Client: The target is a eukaryotic trafficking protein particle complex subunit: MEKINAELFTLTYGSTVRQLLIDNEENVDAVNVQLDKMGYNIGIRLVDEFLAKSSGARCRDFKEAAEMIAKHGLKMFLGVTASVSNWNADNTECSLIMDDNPMVDFVELPEQYSNLSYCNMLCGVFRGALEMVNMRVECWYVRDLLRGDDVFEMRLKLLEVTAESYNDED

The starting nanobody, numbered sequentially like the target, is: EVQLVESGGGLVQAGGSLRLSCAASGSDIIAFYKRWYRQAPGKQRELVASILDDGNARYVDSVKGRFTISRDNAENTLYLQMNSLKPEDTAVYYCWDYLPGRRPREYWGQGTQVTVSS

Computed backbone of the complex, before any changes:
Amino acid sequence: MEKINAELFTLTYGSTVRQLLIDNEENVDAVNVQLDKMGYNIGIRLVDEFLAKSSGARCRDFKEAAEMIAKHGLKMFLGVTASVSNWNADNTECSLIMDDNPMVDFVELPEQYSNLSYCNMLCGVFRGALEMVNMRVECWYVRDLLRGDDVFEMRLKLLEVTAESYNDED
Amino acid sequence: EVQLVESGGGLVQAGGSLRLSCAASGSDIIAFYKRWYRQAPGKQRELVASILDDGNARYVDSVKGRFTISRDNAENTLYLQMNSLKPEDTAVYYCWDYLPGRRPREYWGQGTQVTVSS
Repeated sequence: MEKINAELFTLTYGSTVRQLLIDNEENVDAVNVQLDKMGYNIGIRLVDEFLAKSSGARCRDFKEAAEMIAKHGLKMFLGVTASVSNWNADNTECSLIMDDNPMVDFVELPEQYSNLSYCNMLCGVFRGALEMVNMRVECWYVRDLLRGDDVFEMRLKLLEVTAESYNDED
Repeated sequence: EVQLVESGGGLVQAGGSLRLSCAASGSDIIAFYKRWYRQAPGKQRELVASILDDGNARYVDSVKGRFTISRDNAENTLYLQMNSLKPEDTAVYYCWDYLPGRRPREYWGQGTQVTVSS
């Protein structure tokens, strides 16, 4: 059942990207925005599925949240886990690295789509989920198998921890 | 490249109102997600309100019921209606856009000063 759900996600994602390219008249920047929007709306609804501790409480530490995304969030969507590395000195920026990404098996991007972030919906998911635990982040790919790199490297950068109004009981 | 320009700030007495505007230019892409932030002297910049492209808005507790965020997507303009202003609302107000992509970018305006006298 879970494997079927992951395969359905992967199989339909390419069709979604293609339809967005058609709908946006090949405007890649607009497609990147729409993929992020789809992901954000999913992430705010799934925050407790992969950012909740075993106690049921939400994560409030960025390092802990990055580990839970690498272990649980990416597993939910891709069936793989990532390693967390490349921390900056302040522990506000890190990389999630994975050798394999099933979403891009059998995908080739023409050069005219060089600015397309094909997997940008996942960046949106984690950005939306992290906002629900009071962490505003940037999320993007710095290495990408679709561009000839050896791995996928998703970068997370903590921009702000908000102090107000994001209690999970409200 | 996106440029954001705030306007509408000024000096107002407590209990008064102001309407801030933020015009975005330099791109045909309409940001899905827009926000207002503010920064009081000697304090860190803090979130005030956010709005999605469909008008769904969220507010921090300190401004709920007093401030209304809105946007005009055709004009790529963001608004903040501030009512029942208090001296603690005194700050420079910034609009903010986030543009996702291969290299995401956040864009900030120059800020507009709001001063609320007691």

Consultant: All structures and effects here are computed predictions, not measurements.

Client: I only have budget for variants predicted to improve binding. Does R102→Q qualify?

Consultant: It doesn't; predicted binding goes down. The binder's R102, in CDR3, hydrogen-bonds to the backbone of target S114 and lies against N115, L116, S117 and R147. Its reach may matter despite the like charge of R147, but the glutamine variant cannot be placed reliably, so that is a guess.

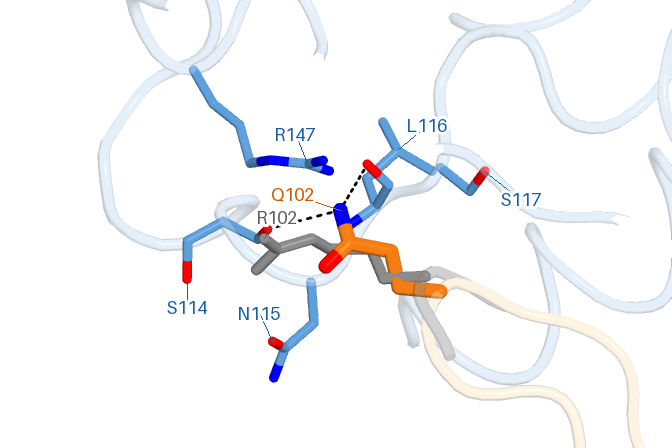
R102→Q beside target S114 to S117 and R147, with the old side chain gray, the new one orange and target residues blue. In every panel, a dashed line is a polar contact in that particular model; the text goes by what most predictions agree on, which may be fewer bonds.

Client: Does Y33→Q retain less predicted affinity than the reference, our best design so far?

Consultant: No, it is predicted to hold far more, and becomes the reference. In CDR1, tyrosine touches and hydrogen-bonds to target E131. Glutamine keeps that bond, adds bonds to target Y40 and R127, and rests against Y40. Its amide both donates and accepts hydrogen bonds, which probably suits this patch of mixed charges.

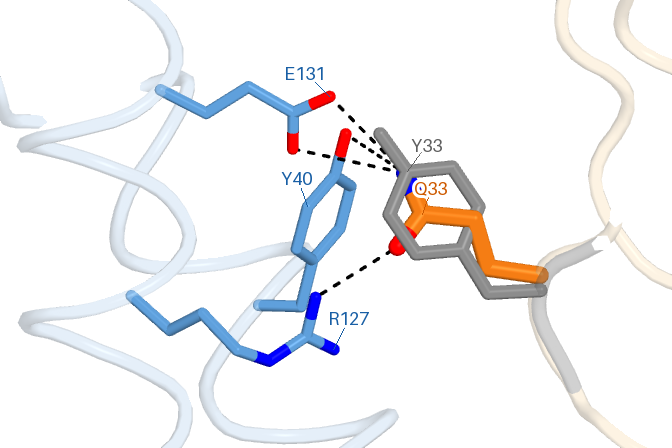
Y33→Q with target Y40, R127 and E131.

Client: Does N56→I improve complementarity at the interface?

Consultant: No, predicted binding is essentially unchanged, so N56 stays. Neither side chain makes a lasting target contact from this CDR2 position, so the added hydrophobic surface seems to have nothing to cover.

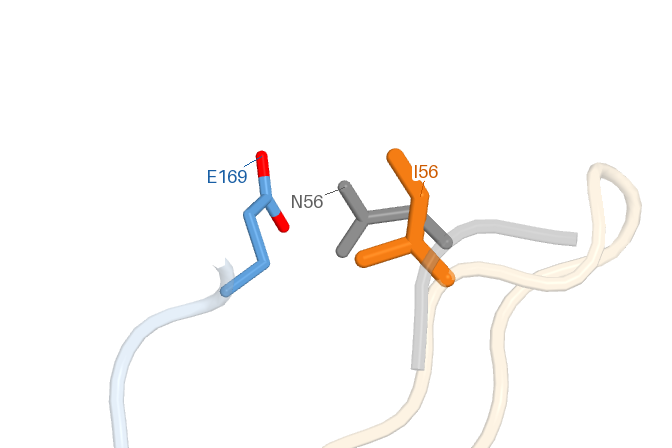
N56→I with target E169.

Client: How should F32→Y + Y59→L be ranked against the reference?

Consultant: Above it in predicted binding, and both changes carry forward. In CDR1, F32 lies against K37 and Y40 on a target helix. Tyrosine keeps that packing, extends it to D36, and adds a hydroxyl that can explain its new hydrogen bonds to target D36 and R127.

In CDR2, Y59 only grazes target Y166, whereas L59 touches E169 and pairs backbone to backbone with N167. Binder A57 and K64 also gain bonds to the backbone of this target tail, at E169 and D168 respectively. Either change, or both, could account for the gain.

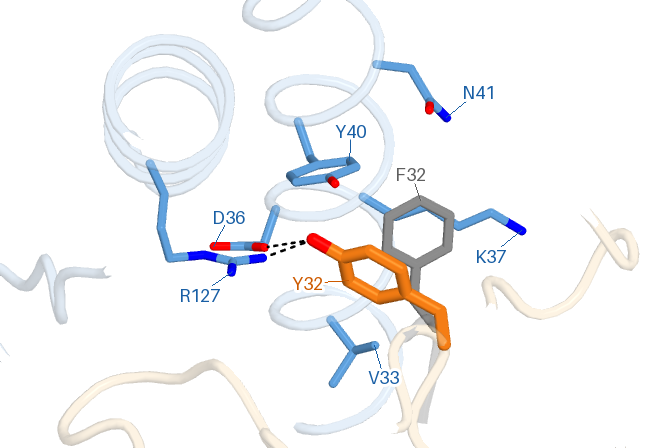
F32→Y with target V33, D36, K37, Y40, N41 and R127.

Client: Would Q33→I + Y98→R disrupt binding?

Consultant: Yes, predicted binding is severely disrupted, and we keep the reference. Isoleucine cannot make the side-chain hydrogen bonds that Q33 forms with target R127 and E131. In CDR3, Y98 rests on target R127 and E138, so arginine might bring like charges together. The modelled arrangement is too uncertain to show new contacts, and neither change can be singled out.

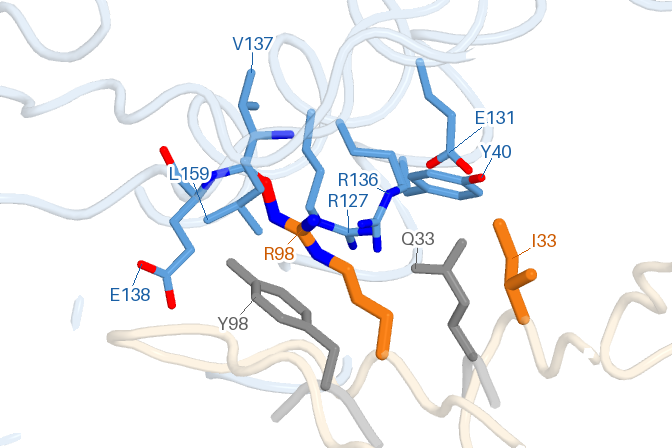
Q33→I + Y98→R with target Y40, R127, E131, R136 and E138.

Client: On my budget, does Y32→L qualify as an improvement?

Consultant: It doesn't; predicted binding drops steeply. Leucine touches only target K37, giving up tyrosine's packing on D36 and Y40 and its hydrogen bonds to D36 and R127. The binder's framework Y37 also loses hold of target E160. A shorter, nonpolar side chain apparently cannot span this site.

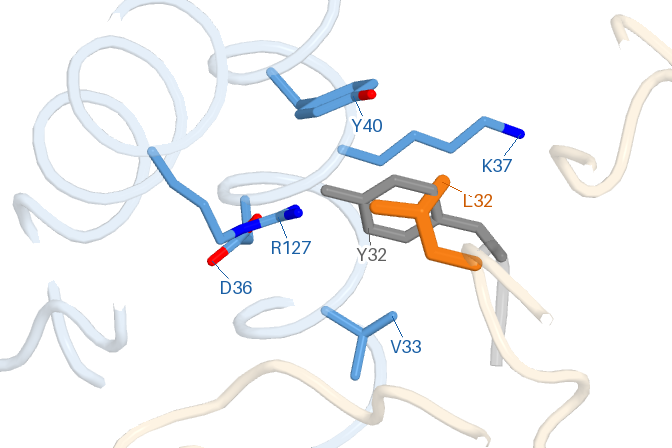
Y32→L with target V33, D36, K37, Y40 and R127.

Client: Does R58→L retain less affinity than the reference?

Consultant: Yes, it is predicted to retain less. In CDR2, R58 runs along target Y166, N167 and D168, forming a salt bridge with D168. Leucine keeps only the Y166 contact. Binder R35 gains a hydrogen bond to target Y40, but binder Q33 loses its bond to E131, and binder Y37 its bonds to R136 and E160. The acidic tail seems to favor a long, positive partner.

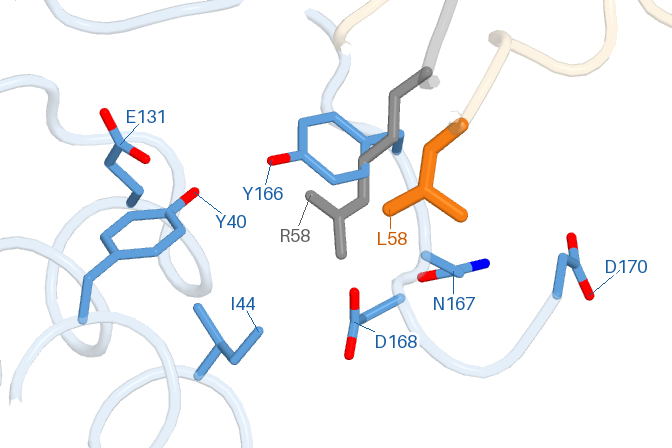
R58→L with target Y166, N167, D168 and D170.

Client: Does R35→K + S50→F improve complementarity?

Consultant: No, predicted binding worsens. Lysine keeps this CDR1 position's salt bridge to target E131, still near the positive R136, but lacks arginine's hydrogen bond to target Y166. In CDR2, phenylalanine settles against Y166, which serine hardly reaches. Meanwhile binder R58 loses its salt bridge to D168, and binder Y37 leaves E160. The added packing may not repay those losses, though the changes are not tested separately.

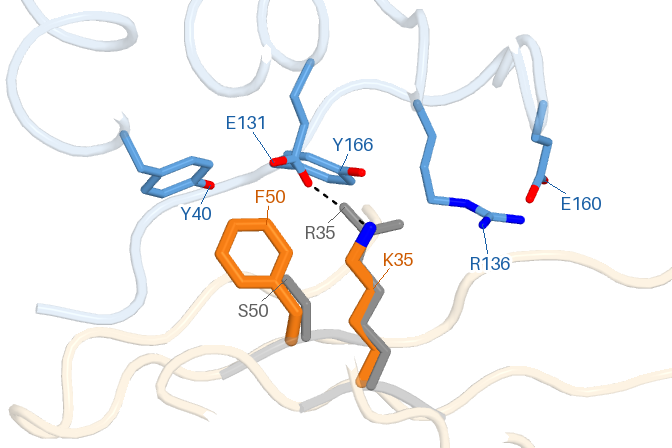
R35→K + S50→F with target Y40, E131, R136, E160 and Y166.

Client: Where should R103→L rank against the reference?

Consultant: About level in predicted binding, so R103 stays. Neither residue engages the target consistently from this CDR3 position, which may be why removing the charge matters so little here.

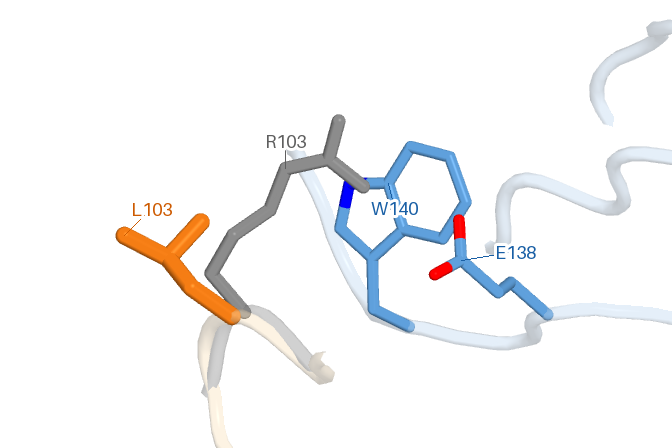
R103→L with target E138 and W140.

Client: Would Y32→Q disrupt binding?

Consultant: Yes, the model shows a large disruption. Glutamine still touches target K37 and Y40 and hydrogen-bonds to R127, but loses tyrosine's contact with D36. Binder Q33 loses its own bond to R127, and binder I29 leaves target D29 and A30, although binder G101 gains a backbone bond to N120. Polarity alone appears insufficient without tyrosine's ring and reach.

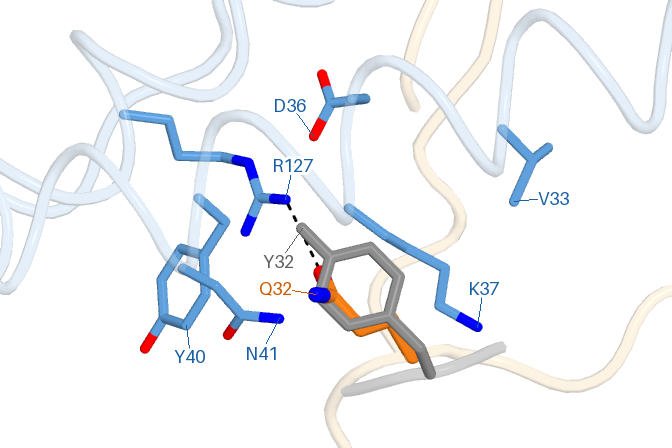
Y32→Q with target V33, D36, K37, Y40, N41 and R127.

Client: I can only fund improvements. Does Y32→R qualify?

Consultant: It doesn't; predicted binding falls sharply. Arginine touches only target V33, abandoning tyrosine's contacts with D36, K37, Y40 and R127. Binder Q33 also loses its bond to E131, and binder Y37 its bond to E160. Although arginine could in principle pair with D36, the positive K37 and R127 may repel it.

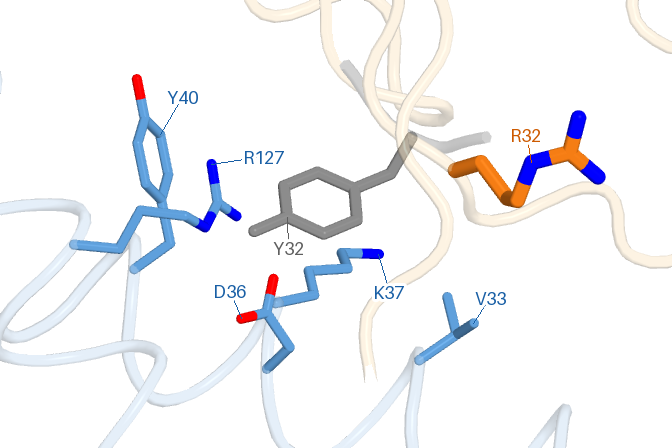
Y32→R with target V33, D36, K37, Y40 and R127.

Client: Does Y32→H + R102→Y retain less affinity than the reference?

Consultant: Yes, far less, by prediction. Histidine's smaller ring still lies against target K37 and Y40, but has no hydrogen bond to D36 or R127. Y102 trades arginine's bond to the target S114 backbone for one to D144, and spreads across the N115 to S117 loop, Y141 and R147. The loss resembles the other replacements of Y32, but R102→Y may contribute too.

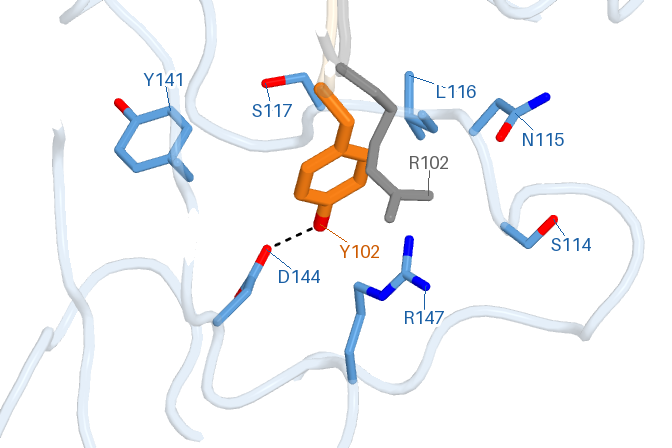
R102→Y with target S114 to S117, Y141, D144 and R147.

Client: Does Q33→Y improve complementarity in the present reference?

Consultant: No, predicted binding worsens. The restored tyrosine lies against target Y40 and E131 and hydrogen-bonds to E131, but lacks glutamine's bond to R127. Binder D61 and K64 also lose bonds to the target's tail. This agrees with the earlier comparison at this position, suggesting that linking R127 and E131 is worth more than a bulky ring.

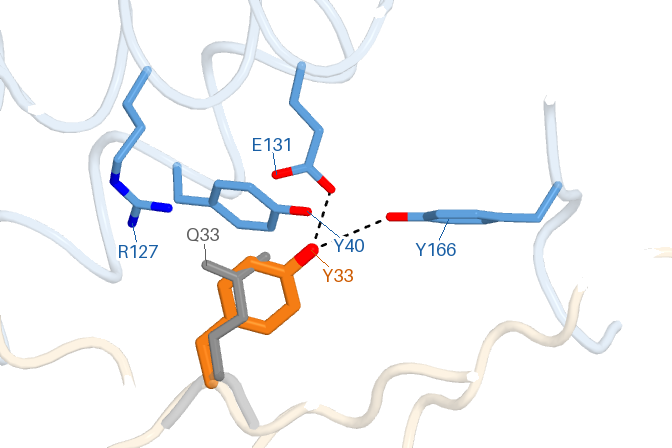
Q33→Y with target Y40, R127, E131 and Y166.

Client: How should Q33→Y + R102→Y be ranked against the reference?

Consultant: Far below it in predicted binding. Y33 merely brushes target R127 and E131, where glutamine forms hydrogen bonds. Y102 has no persistent contact to replace arginine's hold on the target's S114 loop. Binder R105 picks up target E138 and W140, while L59 loses its backbone pairing with N167, suggesting a shifted binder. The drop exceeds that of Q33→Y alone, so R102→Y probably adds harm in this combination.

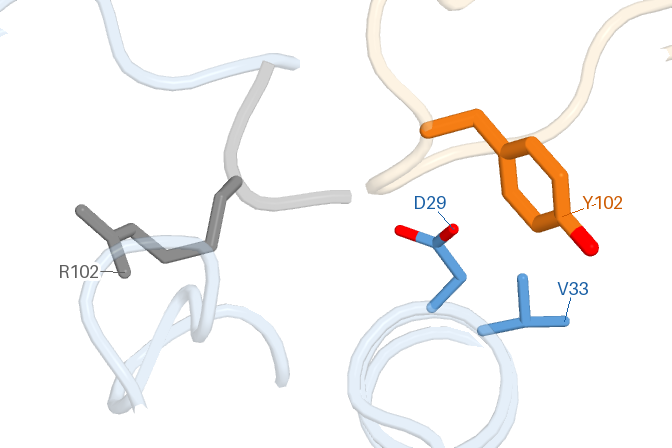
R102→Y, with the old binder laid onto the new pose, beside target D29 and V33.

Client: Would W96→N disrupt binding?

Consultant: No, it enhances predicted binding and becomes the reference. At the base of CDR3, tryptophan lies against target R136, which asparagine scarcely touches. Binder R35 now packs against R136 instead, so removing bulk may let neighbors settle better. However, R35 also approaches target R127, and binder R103 approaches K157, both like-charge encounters. The contacts do not fully explain the gain.

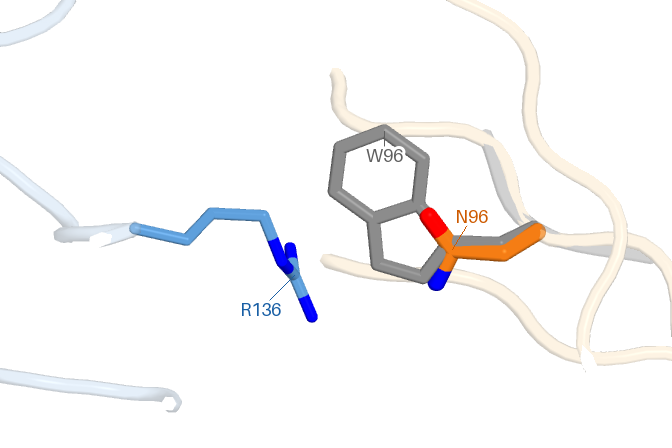
W96→N with target R136.

Client: Does D53→N qualify for my improvements-only budget?

Consultant: It doesn't; predicted binding goes down a long way. In CDR2, D53 forms a salt bridge with target K37. Asparagine is similar in size but neutral, and manages only a hydrogen bond. Other contacts shift: binder Y32 gains target V33 as L99 loses it, S50 gains Y166, and E106 leaves L159. The negative charge is the likely missing ingredient.

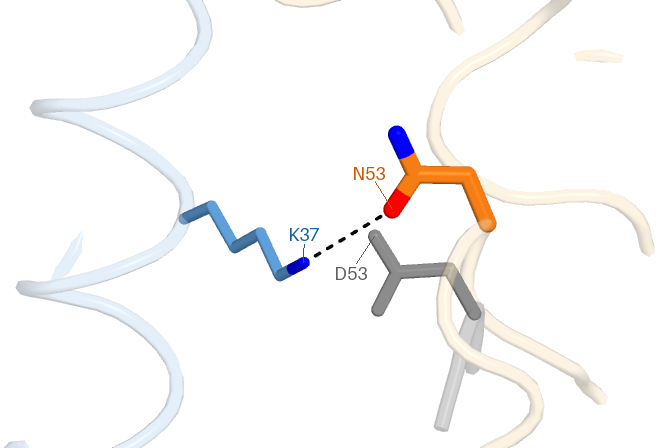
D53→N with target K37.

Client: Which design comes out best overall?

Consultant: The one carrying F32→Y + Y33→Q + Y59→L + W96→N. It is predicted to bind far better than the start, with a confidently modelled interface: EVQLVESGGGLVQAGGSLRLSCAASGSDIIAYQKRWYRQAPGKQRELVASILDDGNARLVDSVKGRFTISRDNAENTLYLQMNSLKPEDTAVYYCNDYLPGRRPREYWGQGTQVTVSS

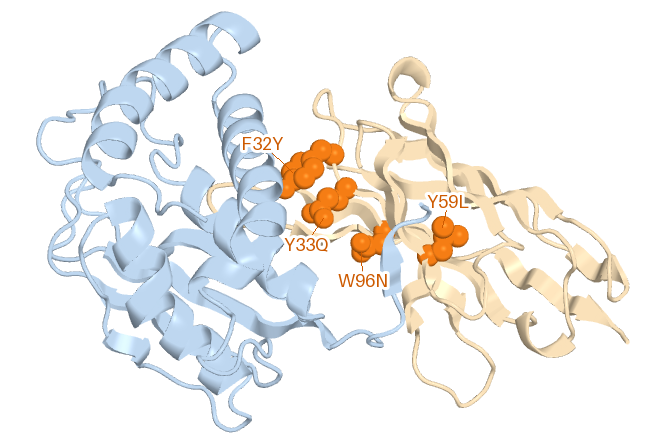
The final complex, with the target pale blue, the binder pale orange and side chains that differ from the start as orange spheres.

Client: What does this target want from a binder?

Consultant: The predictions favor precise polar contacts across its helices. Binder position 32 does best with tyrosine, packing against target K37 and Y40 while bonding to D36 and R127. Position 33 favors glutamine, linking target Y40, R127 and E131. Position 53 wants a negative charge facing target K37.

Along the target's tail, they favor arginine at binder 58, opposite D168, and the design with L59 pairs well with the backbone, though leucine's own share is unknown. Arginine at 102 is worth keeping against the S114 loop, and asparagine beats tryptophan at 96, beside target R136. Binder R35 and Y98 also sit in the interface, but are changed only alongside other residues.

The predictions argue against leucine, glutamine or arginine at 32, tyrosine at 33, and neutralizing 53, 58 or 102. Hydrophobic changes at 56 and 103 bring no predicted benefit where tried, though R103 does form a salt bridge with target E138 in the final design.